# Reshaping a nanobody against an Hpt domain

The target is an Hpt domain-containing protein from Balneolaceae. Its site is mostly helical, with nonpolar and aromatic side chains such as I12, M23, F27 and Y63 alongside charged ones such as D11 and D30.

Target sequence: MLKLDLSYLEDITGGDAEVIQEMLILFIEDIPQQISEIKEAIQGNNLEEMASHAHKLKPTLQYVGLSEAYEIVKNLEQIGKSGEGKENVKELFQKLERNSEEFMPVLKSHASSLD

Starting nanobody: QVQLQESGGGLVQAGGSLRLSCAASGNIDEYDATGWYRQAPGKEREFVASIIVLDMTVYADSVKGRFTISRDNAKNTVYLQMNSLKPEDTAVYYCAVSNEPSIRRPEDVDYWGQGTQVTVSS

The two are predicted to dock like this:
């Protein structure tokens, strides 16, 4: 269902397969960690910390072309910075979690196939 | 708003080493991509090296294995260690930062430094 678009990652690495694989391995570790930090920030009513972790996750999602997750994270960052739209945070985070359950196996499969 | 000042350039014989520094007036950690470009006489600026997300480093093919990019956030400074220098490395070296996730293309760079001359004699 979800298809990975690595064209941006290929562009920024110059198509170096070894570098791409190293980056994917690091992204696979970082994405769940940042999602967990966002969850903890939401549970602690810390919108500033939510925005900080959302900000850090954005470029990772952009590198691998995960547009839906990118837009969700962008919205969470904006809510945390402005304070406006707080009532949407829980729903947006639930969407992010569901989306990650779909895309994480795809990332892992792709990283394995580059061996 | 950020101002970038390179230093450490100079004249060196082939096979030698230089370390370039780029001091930033603002918080360089706020940018998503930081790195180095160079421009040889009569040529366009070309990408050299960058630090991007998760402190990962990317290099142009021509410098891989010889150059190492690093940064010191406490000193708000980015470094380029250049080893095994060749005459082809002769150029003005520019520090670059961006709010874009990459500076692989010069149009994605938000701020440039003033440049420091590196000359490698044979």
């Amino acid at each position: 269902m979800l298809k990975l678009d690595l064209s941006y990652l290929e562009d920024i690495t110059g198509g170096d397969a070894e570098v791409i694989q190293e980056m994917l391995i690091l992204f696979i570790e970082d994405i769940p960690q940042q999602i967990s930090e966002i969850k903890e920030a939401i549970q602690g009513n810390n919108l500033e910390e939510m925005a900080s972790h959302a900000h850090k996750l954005k470029p990772t999602l952009q590198y691998v072309g995960l547009s839906e997750a990118y837009e969700i994270v962008k919205n969470l960052e904006q809510i945390g910075k402005s304070g406006e739209g707080k009532e949407n945070v829980k729903e947006l985070f639930q969407k992010l979690e569901r989306n990650s359950e779909e895309f994480m196996p795809v990332l892992k499969s792709h990283a394995s196939s580059l061996d | 708003q950020v101002q970038l000042q390179e230093s450490g350039g100079g004249l060196v014989q082939a096979g030698g080493s230089l370390r370039l520094s780029c001091a930033a007036s603002g918080n360089i950690d706020e940018y998503d991509a930081t790195g180095w470009y160079r421009q040889a006489p009569g040529k366009e600026r070309e990408f050299v090296a960058s630090i991007i997300v998760l402190d990962m480093t990317v290099y142009a093919d021509s410098v891989k294995g010889r150059f190492t990019i690093s940064r010191d956030n406490a000193k708000n400074t980015v470094y380029l260690q250049m080893n095994s220098l060749k005459p082809e490395d002769t150029a003005v070296y520019y520090c670059a930062v961006s709010n874009e996730p990459s500076i692989r293309r010069p149009e994605d760079v938000d701020y440039w430094g003033q440049g420091t001359q590196v000359t490698v004699s044979s």

Both chains are numbered sequentially, with no antibody scheme. All structures and outcomes here come from computer prediction, with nothing measured in a lab. Each mutant is built on and compared with the reference, the best design so far.

## 1. T34->L and R104->K

T34 in CDR1 has no steady target contact, while R104 in CDR3 packs against target I12 and hydrogen-bonds to its backbone. How do T34->L and R104->K look for binding?

Promising: predicted binding improves, and this mutant becomes the reference. L34 makes no steady contact either, K104 only grazes target D11 and I12, and two other contacts vanish, including binder K64's salt bridge to target D16. The contacts do not explain the gain, and neither change can be credited alone.

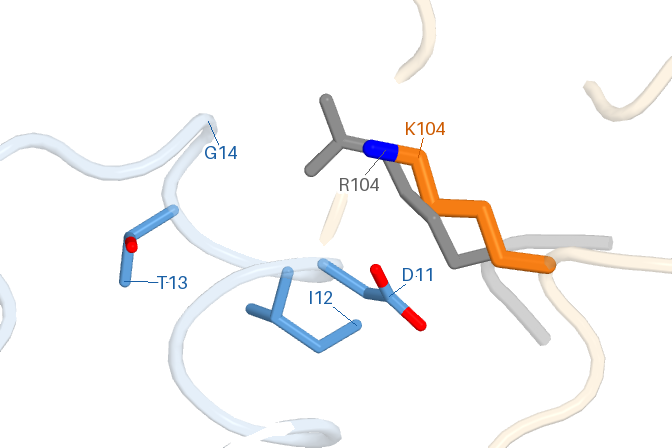
R104->K near target D11, I12, T13 and G14, with the old side chain gray, the new one orange and target residues blue. The close-ups each come from a single predicted structure, whose polar contacts are dashed; some don't hold up in repeat predictions, and the text doesn't count them.

## 2. D29->E

D29 in CDR1 brushes target H55. Would D29->E improve, impair or maintain binding?

It likely maintains predicted binding, so the reference stays. The longer acid still only brushes H55, apparently adding nothing.

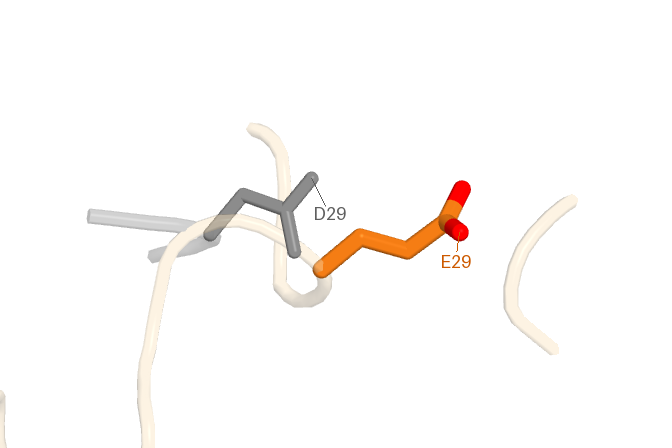
D29->E, with no target residue close enough to draw.

## 3. S102->Y

S102 in CDR3 rests against target Y8. Is S102->Y harmful or helpful?

Harmful, by prediction, and it is dropped. Tyrosine contacts target Y8, D11 and I12 and hydrogen-bonds to D11. Despite these additions, its bulk may disturb how the loop sits.

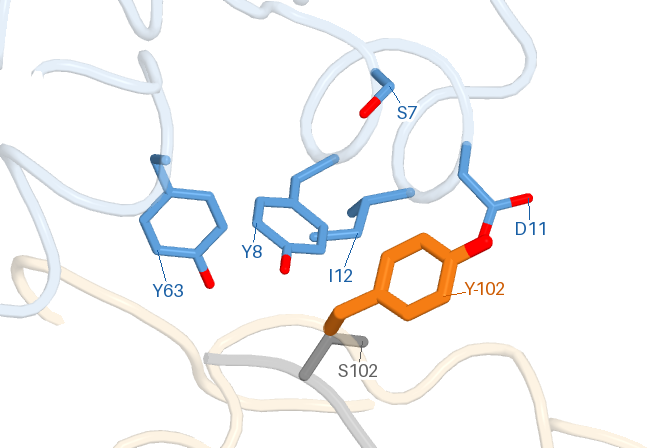
S102->Y near target Y8, D11, I12 and Y63.

## 4. M56->F and K104->R

M56 in CDR2 lies against target M23, L26 and F27, while K104 grazes target D11 and I12. How do M56->F and K104->R alter binding?

They erode predicted binding and are discarded. The mutant cannot be placed reliably on the target. A rigid ring may fit poorly at 56, but the two effects cannot be separated here.

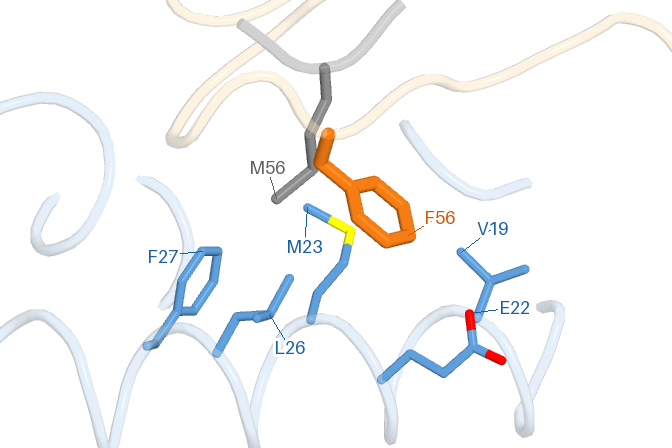
M56->F near target M23, L26 and F27.

## 5. R105->Y

R105 in CDR3 has no lasting contact with the target. Gain, loss or no change from R105->Y?

A predicted gain, giving a new reference. Y105 leans on target D11 and hydrogen-bonds to it. Binder K104 now bonds to D11's backbone, and both it and S102 pack against target I12. The ring may hold its hydroxyl near the acid and steady the loop.

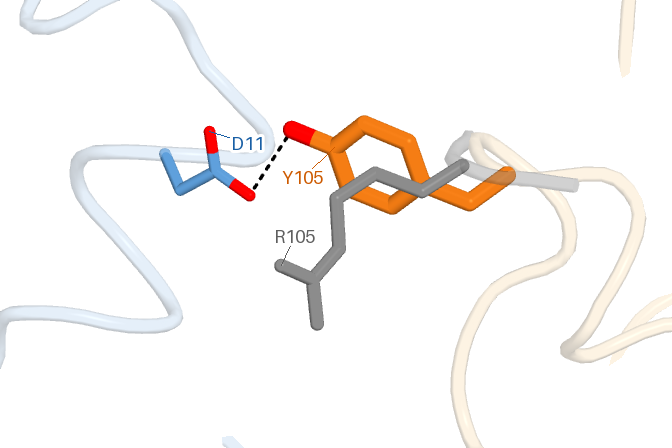
R105->Y beside target D11.

## 6. I52->F

I52 in CDR2 packs against target Y63. How does I52->F look for binding?

Very poor: predicted binding deteriorates sharply, and I52 stays. No dependable binding pose emerges, suggesting there is too little room for a ring.

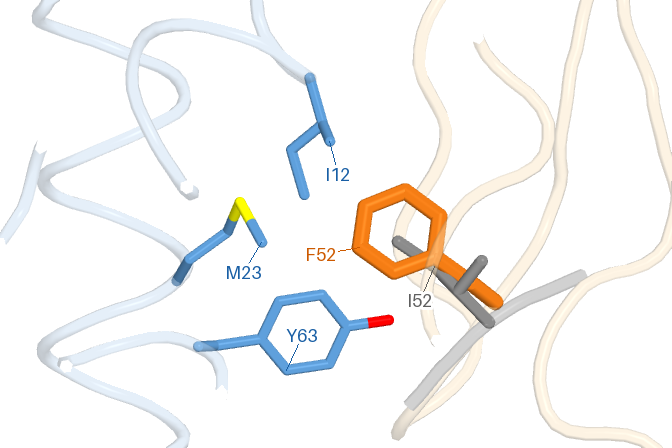
I52->F near target I12, M23 and Y63.

## 7. P101->V

P101 in CDR3 contacts target Y8, Q62 and Y63, with a backbone hydrogen bond to Y63. Would P101->V improve, impair or maintain binding?

It likely maintains predicted binding and is not adopted. Valine keeps those interactions and adds target P59, although binder S102 loses its hold on target Y8 and I12. Another compact, nonpolar residue seems to serve about equally well.

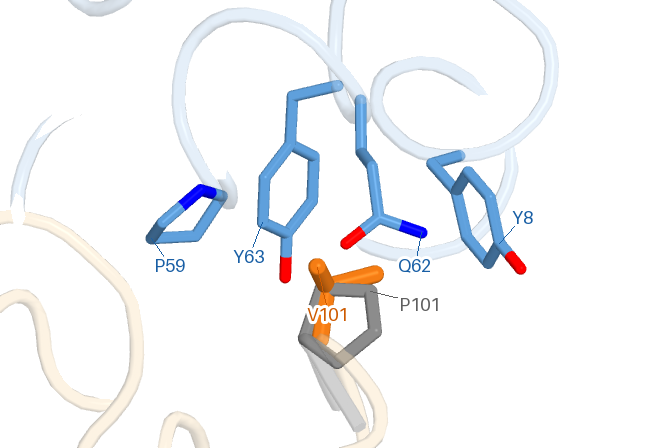
P101->V among target Y8, P59, Q62 and Y63.

## 8. L54->G

L54 in CDR2 sits against target L26, F27 and D30. Is L54->G harmful or helpful?

Very harmful, the prediction says, so L54 remains. The mutant has no trustworthy pose. Glycine probably leaves the hydrophobic surface uncovered and loosens the loop.

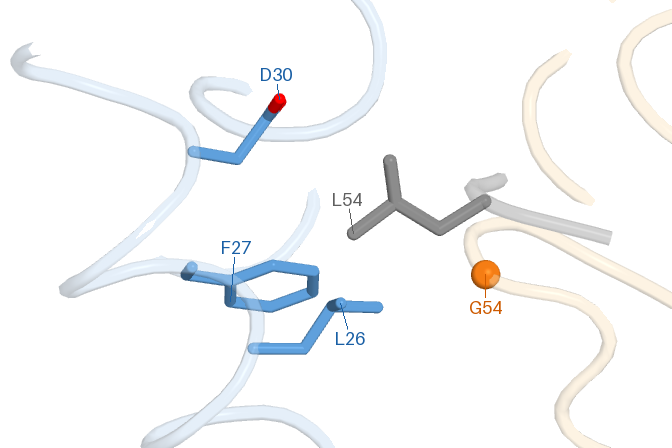
L54->G near target L26, F27 and D30.

## 9. K104->R

K104 now hydrogen-bonds to target D11's backbone and packs against target I12. What does K104->R do to binding?

It erodes the modelled binding, and lysine stays. Arginine keeps the I12 contact but loses the bond, and binder D32, M56 and S102 each lose a contact. The charge is unchanged, so its broader tip may be the problem.

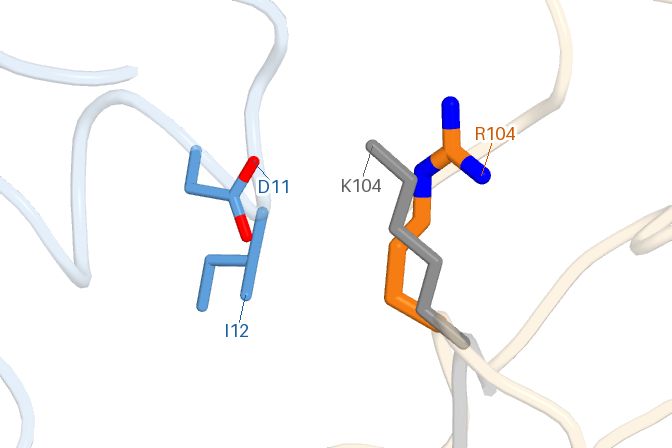
K104->R beside target D11 and I12.

## 10. S102->H

S102 now touches target I12 and makes a backbone hydrogen bond to target Y8. Gain, loss or no change from S102->H?

A predicted loss, so serine stays. Histidine keeps the I12 contact but not the Y8 bond. With tyrosine also faring worse, this position appears to prefer a small side chain.

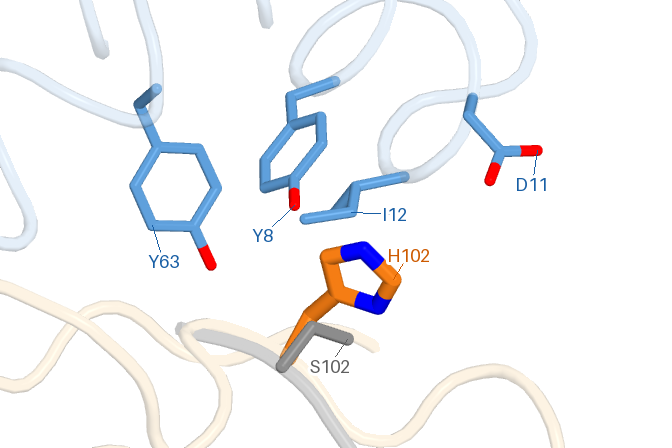
S102->H near target Y8, D11, I12 and Y63.

## 11. Y105->L

Y105 packs against target D11 and hydrogen-bonds to it. How does Y105->L look for binding?

Poor: computed binding deteriorates, and tyrosine is kept. Leucine finds no steady contact, while binder S102 and K104 lose their hydrogen bonds to the target. Hydrophobic bulk alone seems unable to engage the acid or support the loop.

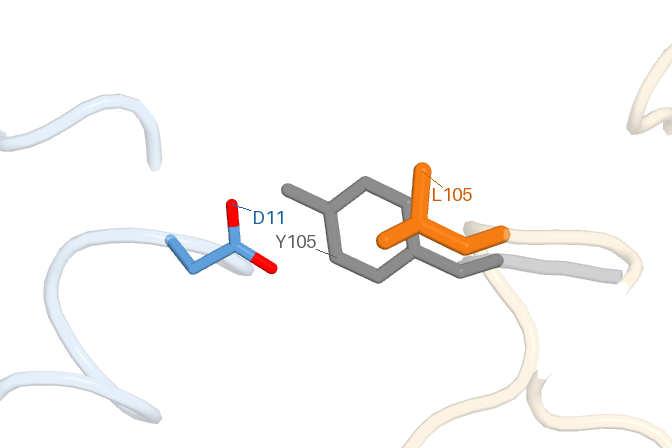
Y105->L near target D11.

## 12. V58->F

V58 in CDR2 only just reaches target I12. Would V58->F improve, impair or maintain binding?

It likely improves predicted binding, and this mutant becomes the reference. The ring spans target I12, T13 and M23, probably filling space that valine leaves open. Binder K104 gains packing against target D11, though S102 lets go of target Y8 and I12.

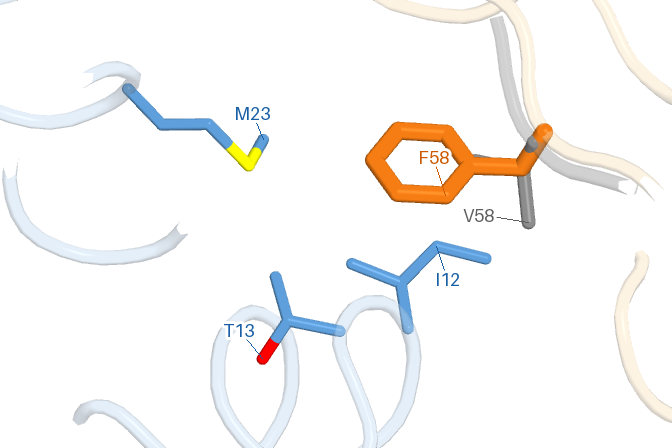
V58->F beside target I12, T13 and M23.

## 13. F58->Y

F58 covers target I12, T13 and M23. Is F58->Y harmful or helpful?

Harmful in the prediction, so F58 stays. Tyrosine retains only M23, although binder S102 recovers its contacts. The added hydroxyl may be awkward in this largely nonpolar spot and displace the ring.

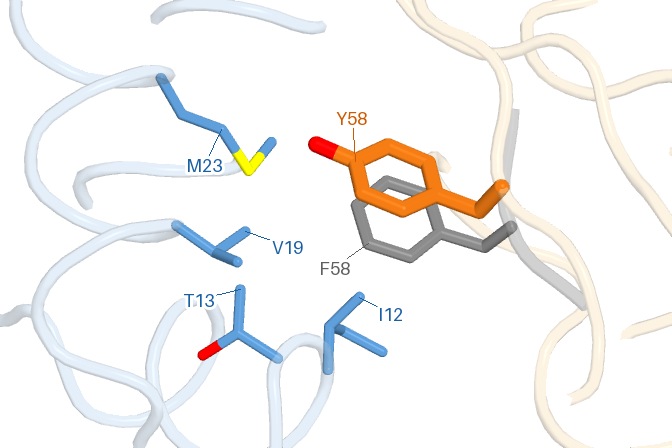
F58->Y near target I12, T13, V19 and M23.

## 14. K104->R

With F58 present, K104 packs against target D11 and I12 and bonds to D11's backbone. How does K104->R alter binding in this setting?

It erodes predicted binding severely and is rejected. Arginine has only glancing contact with either residue and no hydrogen bond. Lysine's slimmer shape again seems the better fit.

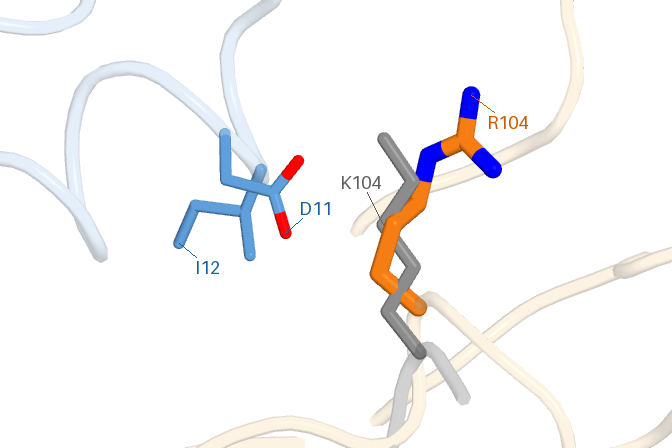
K104->R near target D11 and I12.

## 15. Y31->A and P101->N

Y31 in CDR1 skims target H55, while P101 contacts target Y8, Q62 and Y63 and makes a backbone bond to Y63. Gain, loss or no change from Y31->A with P101->N?

A large predicted loss, and neither is kept. A31 contacts target H55, K56 and P59, N101 adds a hydrogen bond to target Q62, and binder E30 forms a salt bridge with K56. However, binder D32 leaves P59 and V53 leaves target F27. The new interactions may come at the cost of overall fit, though neither change can be singled out.

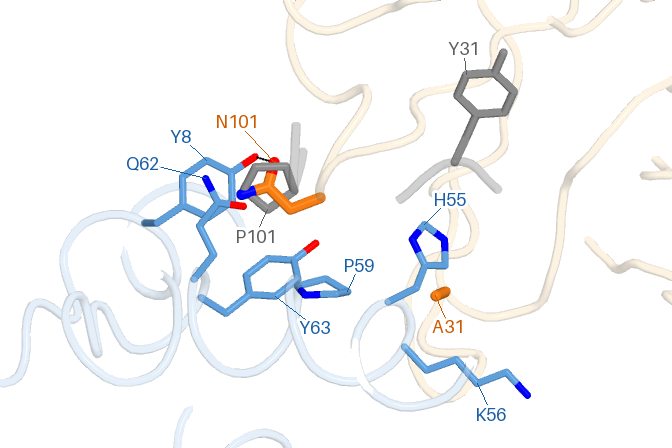
Y31->A and P101->N near target Y8, H55, K56, P59, Q62 and Y63.

## 16. V53->G and L54->F

In CDR2, V53 contacts target F27, P59, T60 and Y63, and L54 contacts target L26, F27 and D30. How do V53->G and L54->F look for binding?

Very poor: predicted binding deteriorates greatly, and both are dropped. No convincing pose is found. Losing valine's packing, crowding position 54, or both could be responsible.

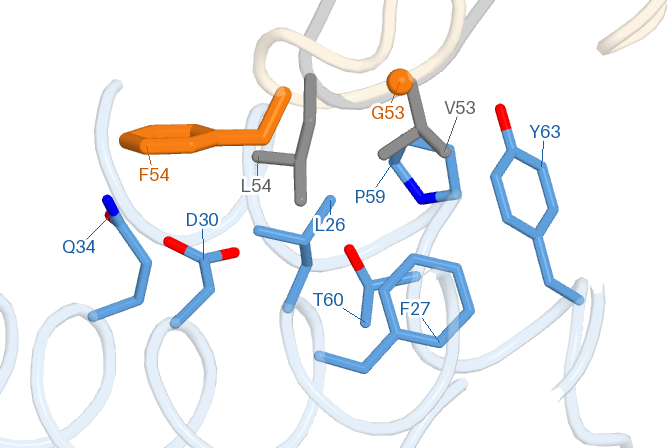
V53->G and L54->F near target L26, F27, D30, P59, T60 and Y63.

## 17. M56->I

M56 lies against target M23, L26 and F27. Would M56->I improve, impair or maintain binding?

It likely improves predicted binding and is kept. Isoleucine touches the same residues, and binder S102 regains target Y8 and I12, while a few contacts elsewhere lapse. The branched, less flexible side chain may cover this patch with less loss of freedom.

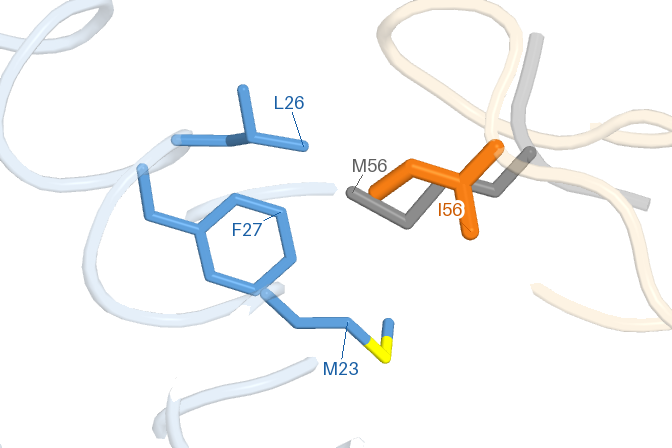
M56->I against target M23, L26 and F27.

## What does this target want?

The best design carries T34->L, M56->I, V58->F, R104->K and R105->Y. It is predicted to bind far better than the start, with a confidently modelled interface.

Final nanobody: QVQLQESGGGLVQAGGSLRLSCAASGNIDEYDALGWYRQAPGKEREFVASIIVLDITFYADSVKGRFTISRDNAKNTVYLQMNSLKPEDTAVYYCAVSNEPSIKYPEDVDYWGQGTQVTVSS

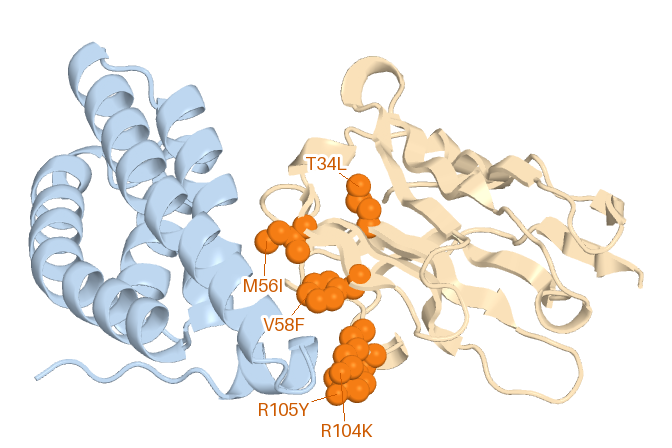
The final complex, with the target pale blue, the binder pale orange and side chains that differ from the start as orange spheres.

The predictions favor a fitted hydrophobic CDR2. Aliphatic I52, V53, L54 and I56 cover target M23, L26, F27, P59 and Y63, while F58 supplies a nonpolar ring over target I12, T13 and M23.

In CDR3, they favor compact proline or valine at 101 against target Y8, Q62 and Y63, and small serine at 102. Lysine at 104 and tyrosine at 105 hydrogen-bond to target D11.

They disfavor rings at binder positions 52 and 102, glycine at 54, tyrosine at 58, arginine at 104 and leucine at 105. The mutants with phenylalanine at 54 or 56, glycine at 53, alanine at 31 or asparagine at 101 also fare worse, but those changes appear only in pairs. Extra contacts alone do not ensure better predicted binding.